Biochemist: The target is a phage tail fiber protein from Nocardiopsaceae, possibly a single domain of it: MAFTNNLFHPMLSAAASTAVEASLHTAAPDGDGSDEVSGGEYERLPVSWESPAGGSIAATGELAFSTPAMTGDTEVTHVGLRDAEGNWLGPVPLAQAQPSPTPSVVTVEPLVLDMAAGVATARARVKKK

The starting nanobody, numbered sequentially along its chain, is: QVQLVESGGGLVQAGGSLRLSCAASGYTDSILAMGWFRQAPGKEREGVAAMSVRGSMTLYADSVKGRFTISRDKGKNTVYLQMDSLKPEDTATYYCAAMARLPSGGLEVQWGQGTQVTVSS

Modelled complex:
Amino acid sequence: MAFTNNLFHPMLSAAASTAVEASLHTAAPDGDGSDEVSGGEYERLPVSWESPAGGSIAATGELAFSTPAMTGDTEVTHVGLRDAEGNWLGPVPLAQAQPSPTPSVVTVEPLVLDMAAGVATARARVKKK
Amino acid sequence: QVQLVESGGGLVQAGGSLRLSCAASGYTDSILAMGWFRQAPGKEREGVAAMSVRGSMTLYADSVKGRFTISRDKGKNTVYLQMDSLKPEDTATYYCAAMARLPSGGLEVQWGQGTQVTVSS
């Protein structure tokens, strides 16, 4: 079975377009999207997708989440994805966990789904409010 | 683990129509998109049409736009390819494909075994 990146780009666009909403999570979520951040000004964000390249597809722009003060050793570890009906579509781990000891903005960029390596990746940074 | 079974291929005269079906079974909740590909003897496999399973996106190869329509049953993981105004150059083995999220978070493609479409002049 021979694959090229361009062969699957239309399918990759169609697959990613199913995911329209992103969330933040403090542990690896279960099949229903457990351990979601809550409180403060936190809200889920809409997500859209660029054109595919190189067997991967990235979310358009950045996702800037308002995060509440999270106490203890609690950190944001994953991004979650959901469809237009709110159904859980699975997590994307952050390359580095992000603390939020005071109300902050956690910005995710890039957020990438990759078929060639069979992984999804995300990077985030945090800025105090 | 997704299994795909295509049906509906056959022999048809140029200008005619066929409807292909692809039924997905197994672990289908992870499927995000389905599509159709084709391969003629001695040629590389090419994409024909794709659609999101739960969204509204559909995409077509330029060579089939206006002639082929991809669709699905509401509430089922069955997709169709309606092929109208068929030409001899559409002769190929047609493969269904499903793109699904792996537990690792990435994307994987599963293939059907193919169904033959032969368009005579």

Structural biologist: All structures here are computed, and their effects on binding are predictions that no experiment has tested.

Biochemist: What does S104D do in the binder's CDR3?

Structural biologist: It is predicted to be beneficial. Serine hydrogen-bonds to the backbone of target G118, whereas aspartate makes no lasting contact, so the contacts don't explain the gain. This becomes the parent sequence, the best so far, on which further swaps are made.

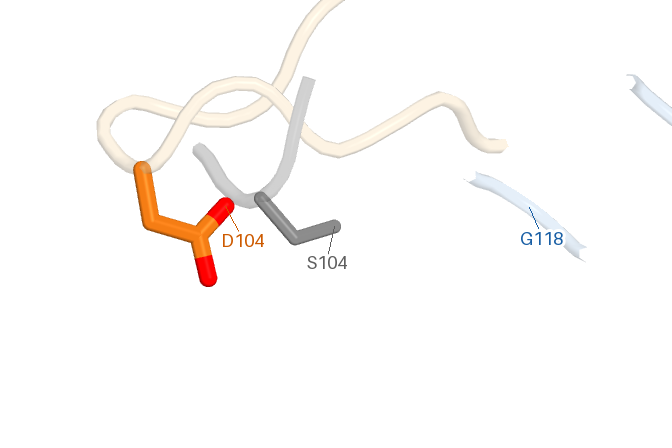
S104D near target G118, with the old side chain in gray, the new one in orange and target residues in blue. The close-ups each come from a single predicted structure, whose polar contacts are dashed; the text follows the consensus of the predictions, so the two can differ.

Biochemist: And S30G/R101L, in CDR1 and CDR3?

Structural biologist: The pair is predicted to be strongly beneficial, and both swaps stay. Arginine hydrogen-bonds to the backbone of target L89 and P91; leucine instead rests against target L81 and G90, a patch that may suit a nonpolar side chain. Position 30 goes from no stable contact to grazing target L89. Binder G105 also gains a backbone hydrogen bond with target A120, and binder L107 reaches target D114 and V119. Neither swap can take sole credit.

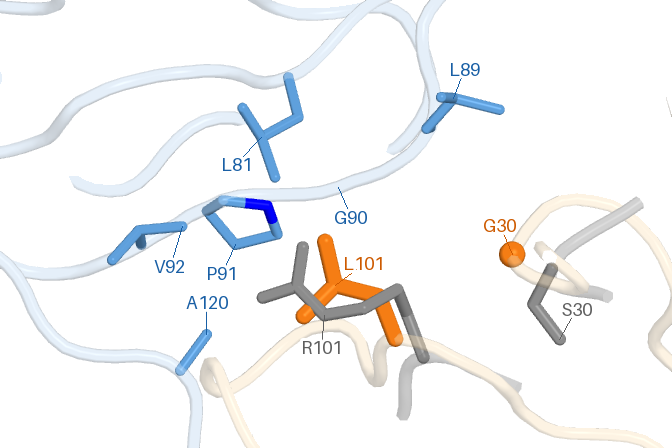
S30G/R101L with target L81, L89, G90, P91 and A120.

Biochemist: What about M99D/L107G, both in CDR3?

Structural biologist: That is predicted to be deleterious, so the parent sequence stays. M99 normally nestles against target M11, L12 and M115, while L107 covers target L113, D114, M115 and V119. The binder now adopts another pose, with D99 hydrogen-bonding to target N5 and G107 to target T4. Removing so much hydrophobic surface probably undermines the original arrangement.

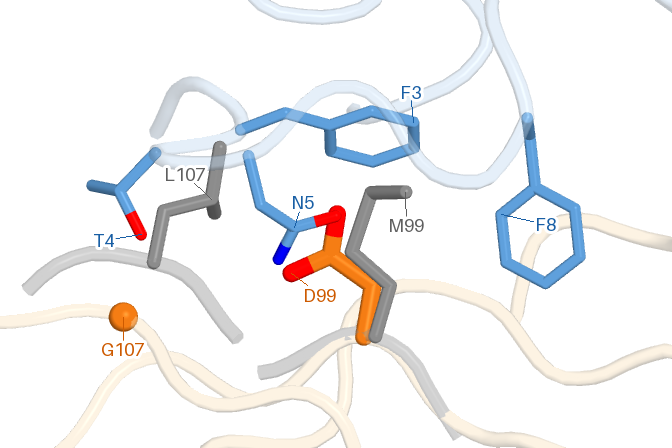
M99D/L107G near target F3, T4, N5 and F8, with the old binder overlaid on the new pose.

Biochemist: How does M57F fare in CDR2?

Structural biologist: It is predicted to be neutral and is not kept. Methionine lies against S13 and S17 on the target's helix, and phenylalanine adds A14. However, binder S52 loses target A14 and binder A97 loses target M11, which may offset the addition.

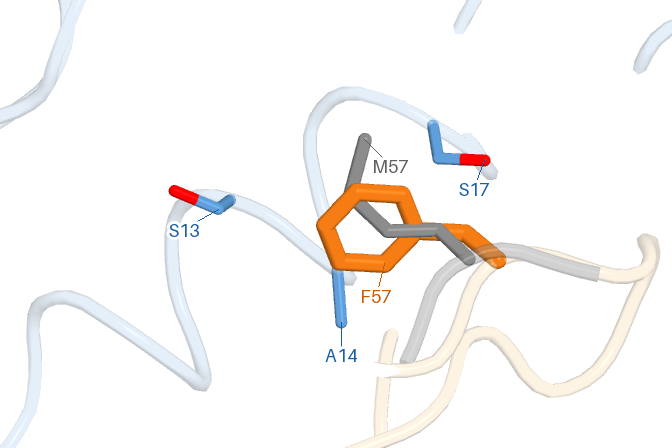
M57F beside target S13, A14 and S17.

Biochemist: And G106S, in CDR3?

Structural biologist: The predicted effect is neutral, leaving the parent sequence as it is. Glycine and serine both only brush target G118 and V119, so the added hydroxyl appears to find little to do.

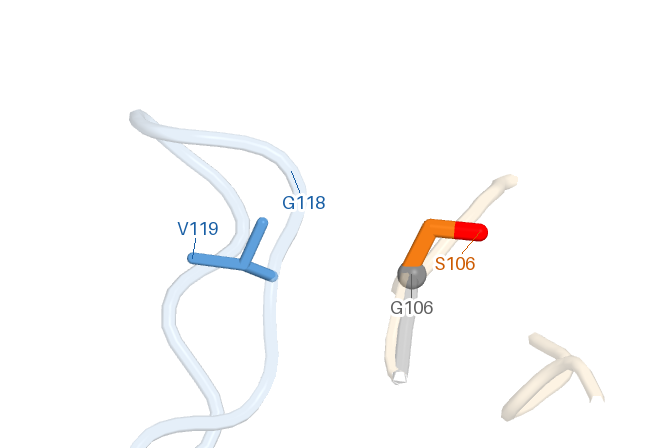
G106S beside target G118 and V119.

Biochemist: What happens with L101P/L107F in the same loop?

Structural biologist: It is predicted to be strongly deleterious and is dropped. Proline gives up target L81 and G90 and merely grazes L89. Phenylalanine keeps only target L113 from leucine's broad footprint, and the backbone hydrogen bonds from the binder to target G118 and A120 disappear. Proline restricts the backbone and may distort the loop, though the ring could contribute too.

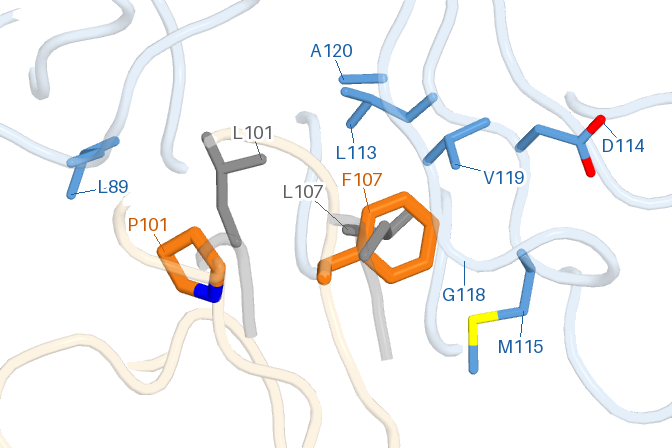
L101P/L107F with target L89, L113, M115, G118 and A120.

Biochemist: What does L32F do in CDR1?

Structural biologist: The prediction is deleterious, so leucine stays. Both residues touch target A15 and hydrogen-bond through their backbone to target T18, but phenylalanine trades target L89 for L113. Since both are hydrophobic, shape seems to matter here.

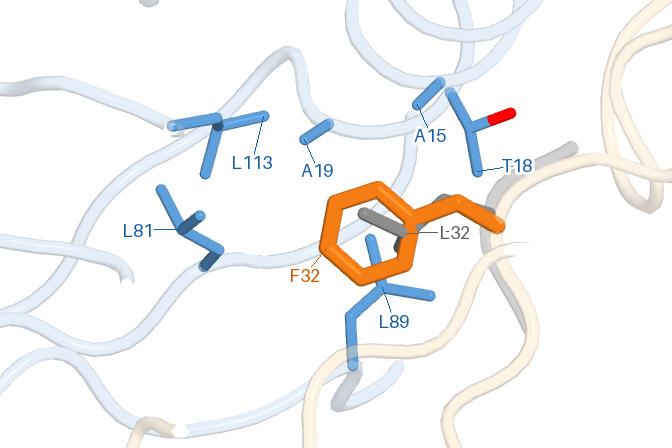
L32F among target A15, T18, L89 and L113.

Biochemist: How about A33Q/D104E, in CDR1 and CDR3?

Structural biologist: Together they are predicted to be strongly deleterious, and neither is kept. Glutamine meets the same target residues as alanine, M11, A14 and A15, but binder A50, A97 and V109 lose contacts along that helical stretch. Position 104 just shifts from skimming target P93 to skimming P91. I suspect the larger, polar glutamine crowds the helix, although this pair cannot establish that.

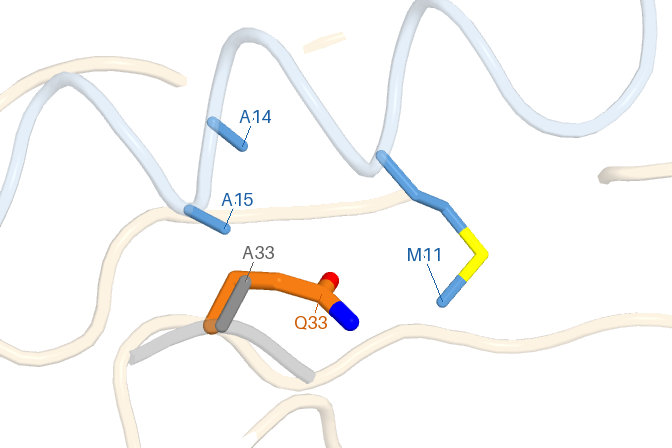
A33Q against target M11, A14 and A15.

Biochemist: And S52A in CDR2 with L107F in CDR3?

Structural biologist: S52A/L107F is predicted to be deleterious, so the parent sequence stands. Alanine touches target A14 as serine does. This time phenylalanine retains leucine's contacts and adds target L12. Elsewhere, binder M57 slips from target S13 and S17 to A14, and binder A50 loses target P10. That shift along the helix may be the cost, but I cannot assign it to either swap.

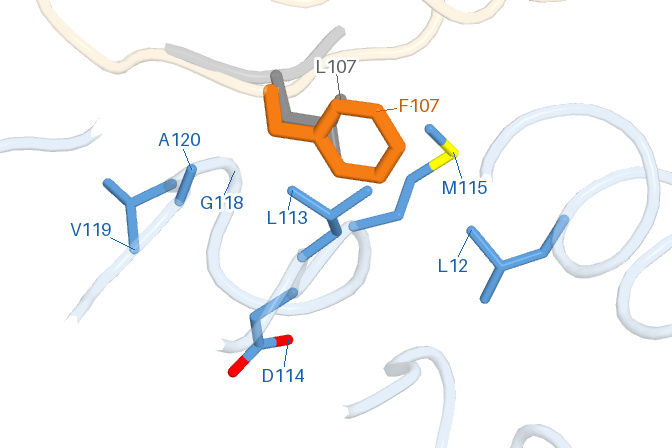
L107F with target L12, L113, D114, M115 and V119.

Biochemist: What comes of L32S in CDR1?

Structural biologist: A strongly deleterious effect is predicted, and the swap is discarded. Serine keeps target A15 and the backbone hydrogen bond to target T18, but no longer reaches target L89. Binder L101 also loses target L81. This suggests that leucine's nonpolar bulk bridges the target's helix and strand and supports the neighboring CDR3 contact.

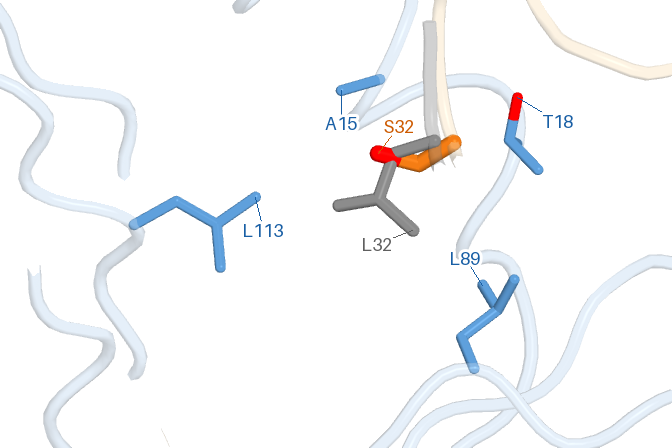
L32S with target A15, T18 and L89.

Biochemist: What about L101R/P103G in CDR3?

Structural biologist: This pair is predicted to be strongly deleterious and is not carried forward. The restored arginine finds no stable partner, forfeiting leucine's contacts with target L81 and G90. Position 103 skims target P91 either way. That fits a preference for leucine at 101, although replacing proline with glycine could also loosen the loop.

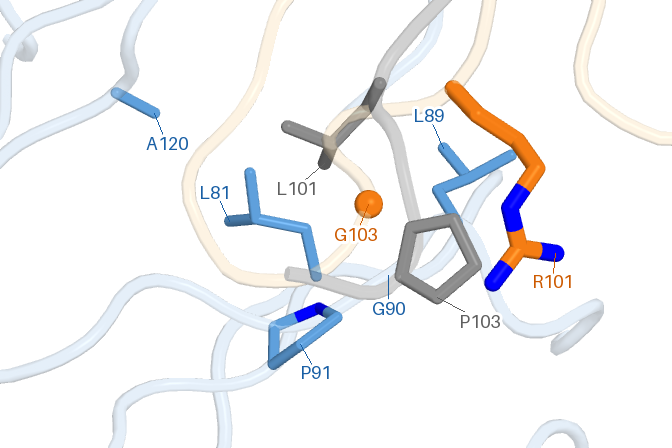
L101R/P103G near target L81, G90 and P91.

Biochemist: How does V53S/M57F fare in CDR2?

Structural biologist: It is predicted to be beneficial and becomes the parent sequence. Valine only grazes target T18, whereas S53 hydrogen-bonds to it through the backbone. F57 again adds target A14 to S13 and S17. Because M57F alone is neutral in the same background, V53S probably supplies the gain, by itself or together with the ring, perhaps by letting the backbone settle against the helix.

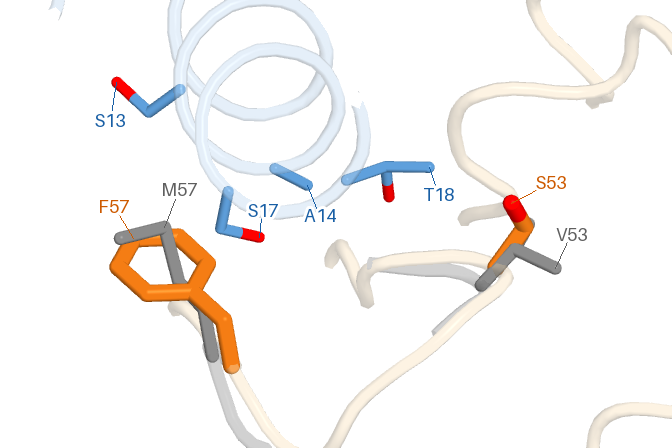
V53S/M57F along target S13, A14, S17 and T18.

Biochemist: And G30D/S52D, in CDR1 and CDR2?

Structural biologist: These swaps are predicted to be deleterious together, and both are left out. D30 loses glycine's faint contact with target L89. D52 sits closer to target A14 and T18 than serine and hydrogen-bonds to T18, but binder L32 loses its own bond to that threonine, and binder A33 loses target A14. The new bond may simply displace an existing one while pressing a charge against an uncharged surface.

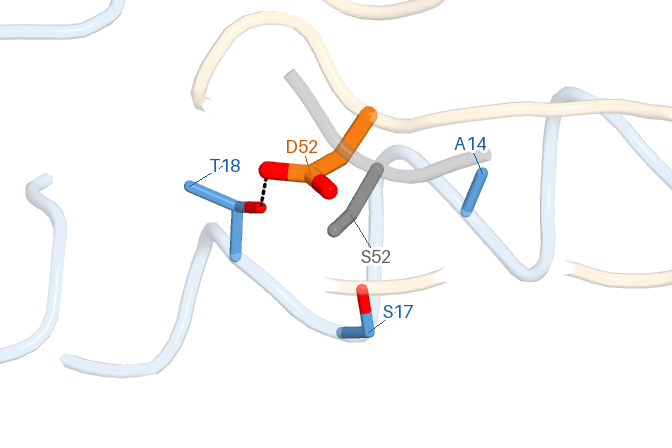
S52D beside target A14, S17 and T18.

Biochemist: What does G106I do in CDR3?

Structural biologist: It is predicted to be neutral, so glycine remains. Glycine brushes target G118 and V119, and isoleucine only G118. As with serine, the side chain seems to contribute little to the interface.

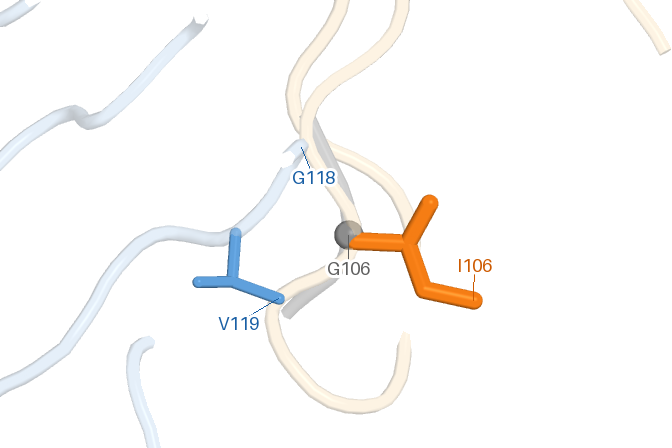
G106I near target G118 and V119.

Biochemist: How about L32Q/L101I, in CDR1 and CDR3?

Structural biologist: The combination is predicted to be strongly deleterious, and both leucines stay. Glutamine still touches target A15 and L89 and hydrogen-bonds to the L89 backbone, but binder positions 32 and 53 both lose their bonds to target T18. Isoleucine keeps target G90 while exchanging L81 for P91. Added polarity at 32 and altered branching at 101 could each spoil the fit.

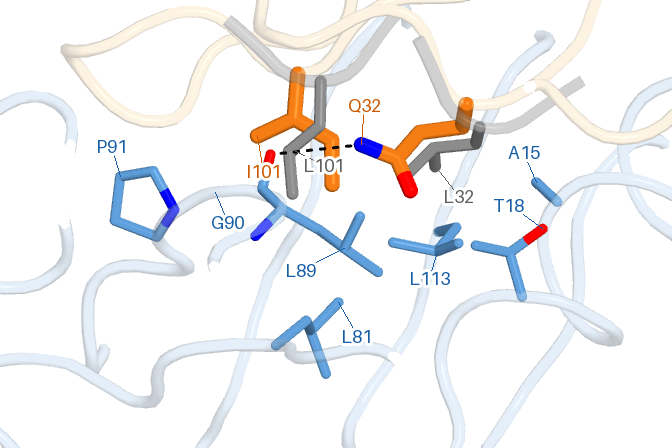
L32Q/L101I with target A15, T18, L81, L89, G90 and P91.

Biochemist: And L101F/L107G in CDR3?

Structural biologist: That is predicted to be strongly deleterious, so the parent sequence is unchanged. Phenylalanine keeps target L81 and G90 and adds L89 and V92. Glycine, however, retains only glancing contact with leucine's patch, and the binder's backbone hydrogen bonds to target G118 and A120 vanish. Losing the L107 side chain is a plausible cause, but the ring is not tested separately.

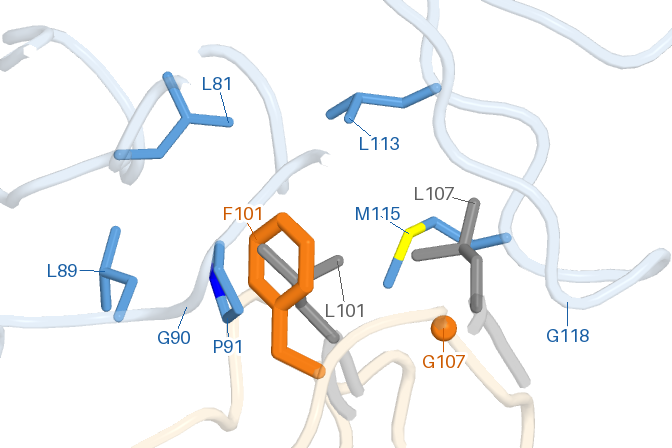
L101F/L107G with target L81, L89, G90, L113, M115 and G118.

Biochemist: Which design comes out best overall?

Structural biologist: The one carrying S30G/V53S/M57F/R101L/S104D, which is predicted to be far better than the start and has a confidently modeled interface: QVQLVESGGGLVQAGGSLRLSCAASGYTDGILAMGWFRQAPGKEREGVAAMSSRGSFTLYADSVKGRFTISRDKGKNTVYLQMDSLKPEDTATYYCAAMALLPDGGLEVQWGQGTQVTVSS

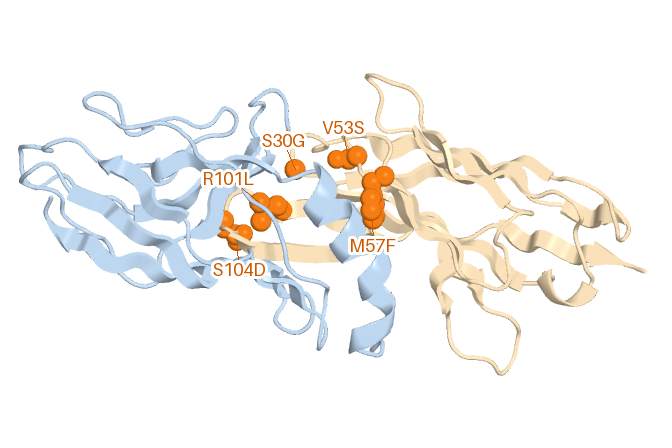
The whole final complex, with the target in pale blue, the binder in pale orange and the side chains that differ from the start as orange spheres.

Biochemist: So what does this target want from a binder?

Structural biologist: The predictions favor a closely fitted, mostly nonpolar surface. The clearest preference is leucine at binder position 32, spanning target A15 and L89. The favored CDR3 has L101 against target L81 and G90, M99 against target M11, L12 and M115, and L107 across target L113, M115 and V119, though that evidence comes from paired swaps. Small A33 faces the helix, and framework F37 and W111, never varied, meet target F8.

The favored polar contacts largely use the binder's backbone: L32 and S53 to target T18, G105 to target A120, and L107 to target G118. Binder R54, also never varied, forms a salt bridge with target D83. Position 57 accepts methionine or phenylalanine, and 106 tolerates glycine, serine or isoleucine. Aspartate is favored over serine at 104, for no evident reason.

The predictions argue against aromatic or polar replacements at 32 and, less directly, against enlarging 33, charging 52 or 99, or replacing the leucines at 101 and 107. An added contact or hydrogen bond seems worth little here if it disturbs the fit around it.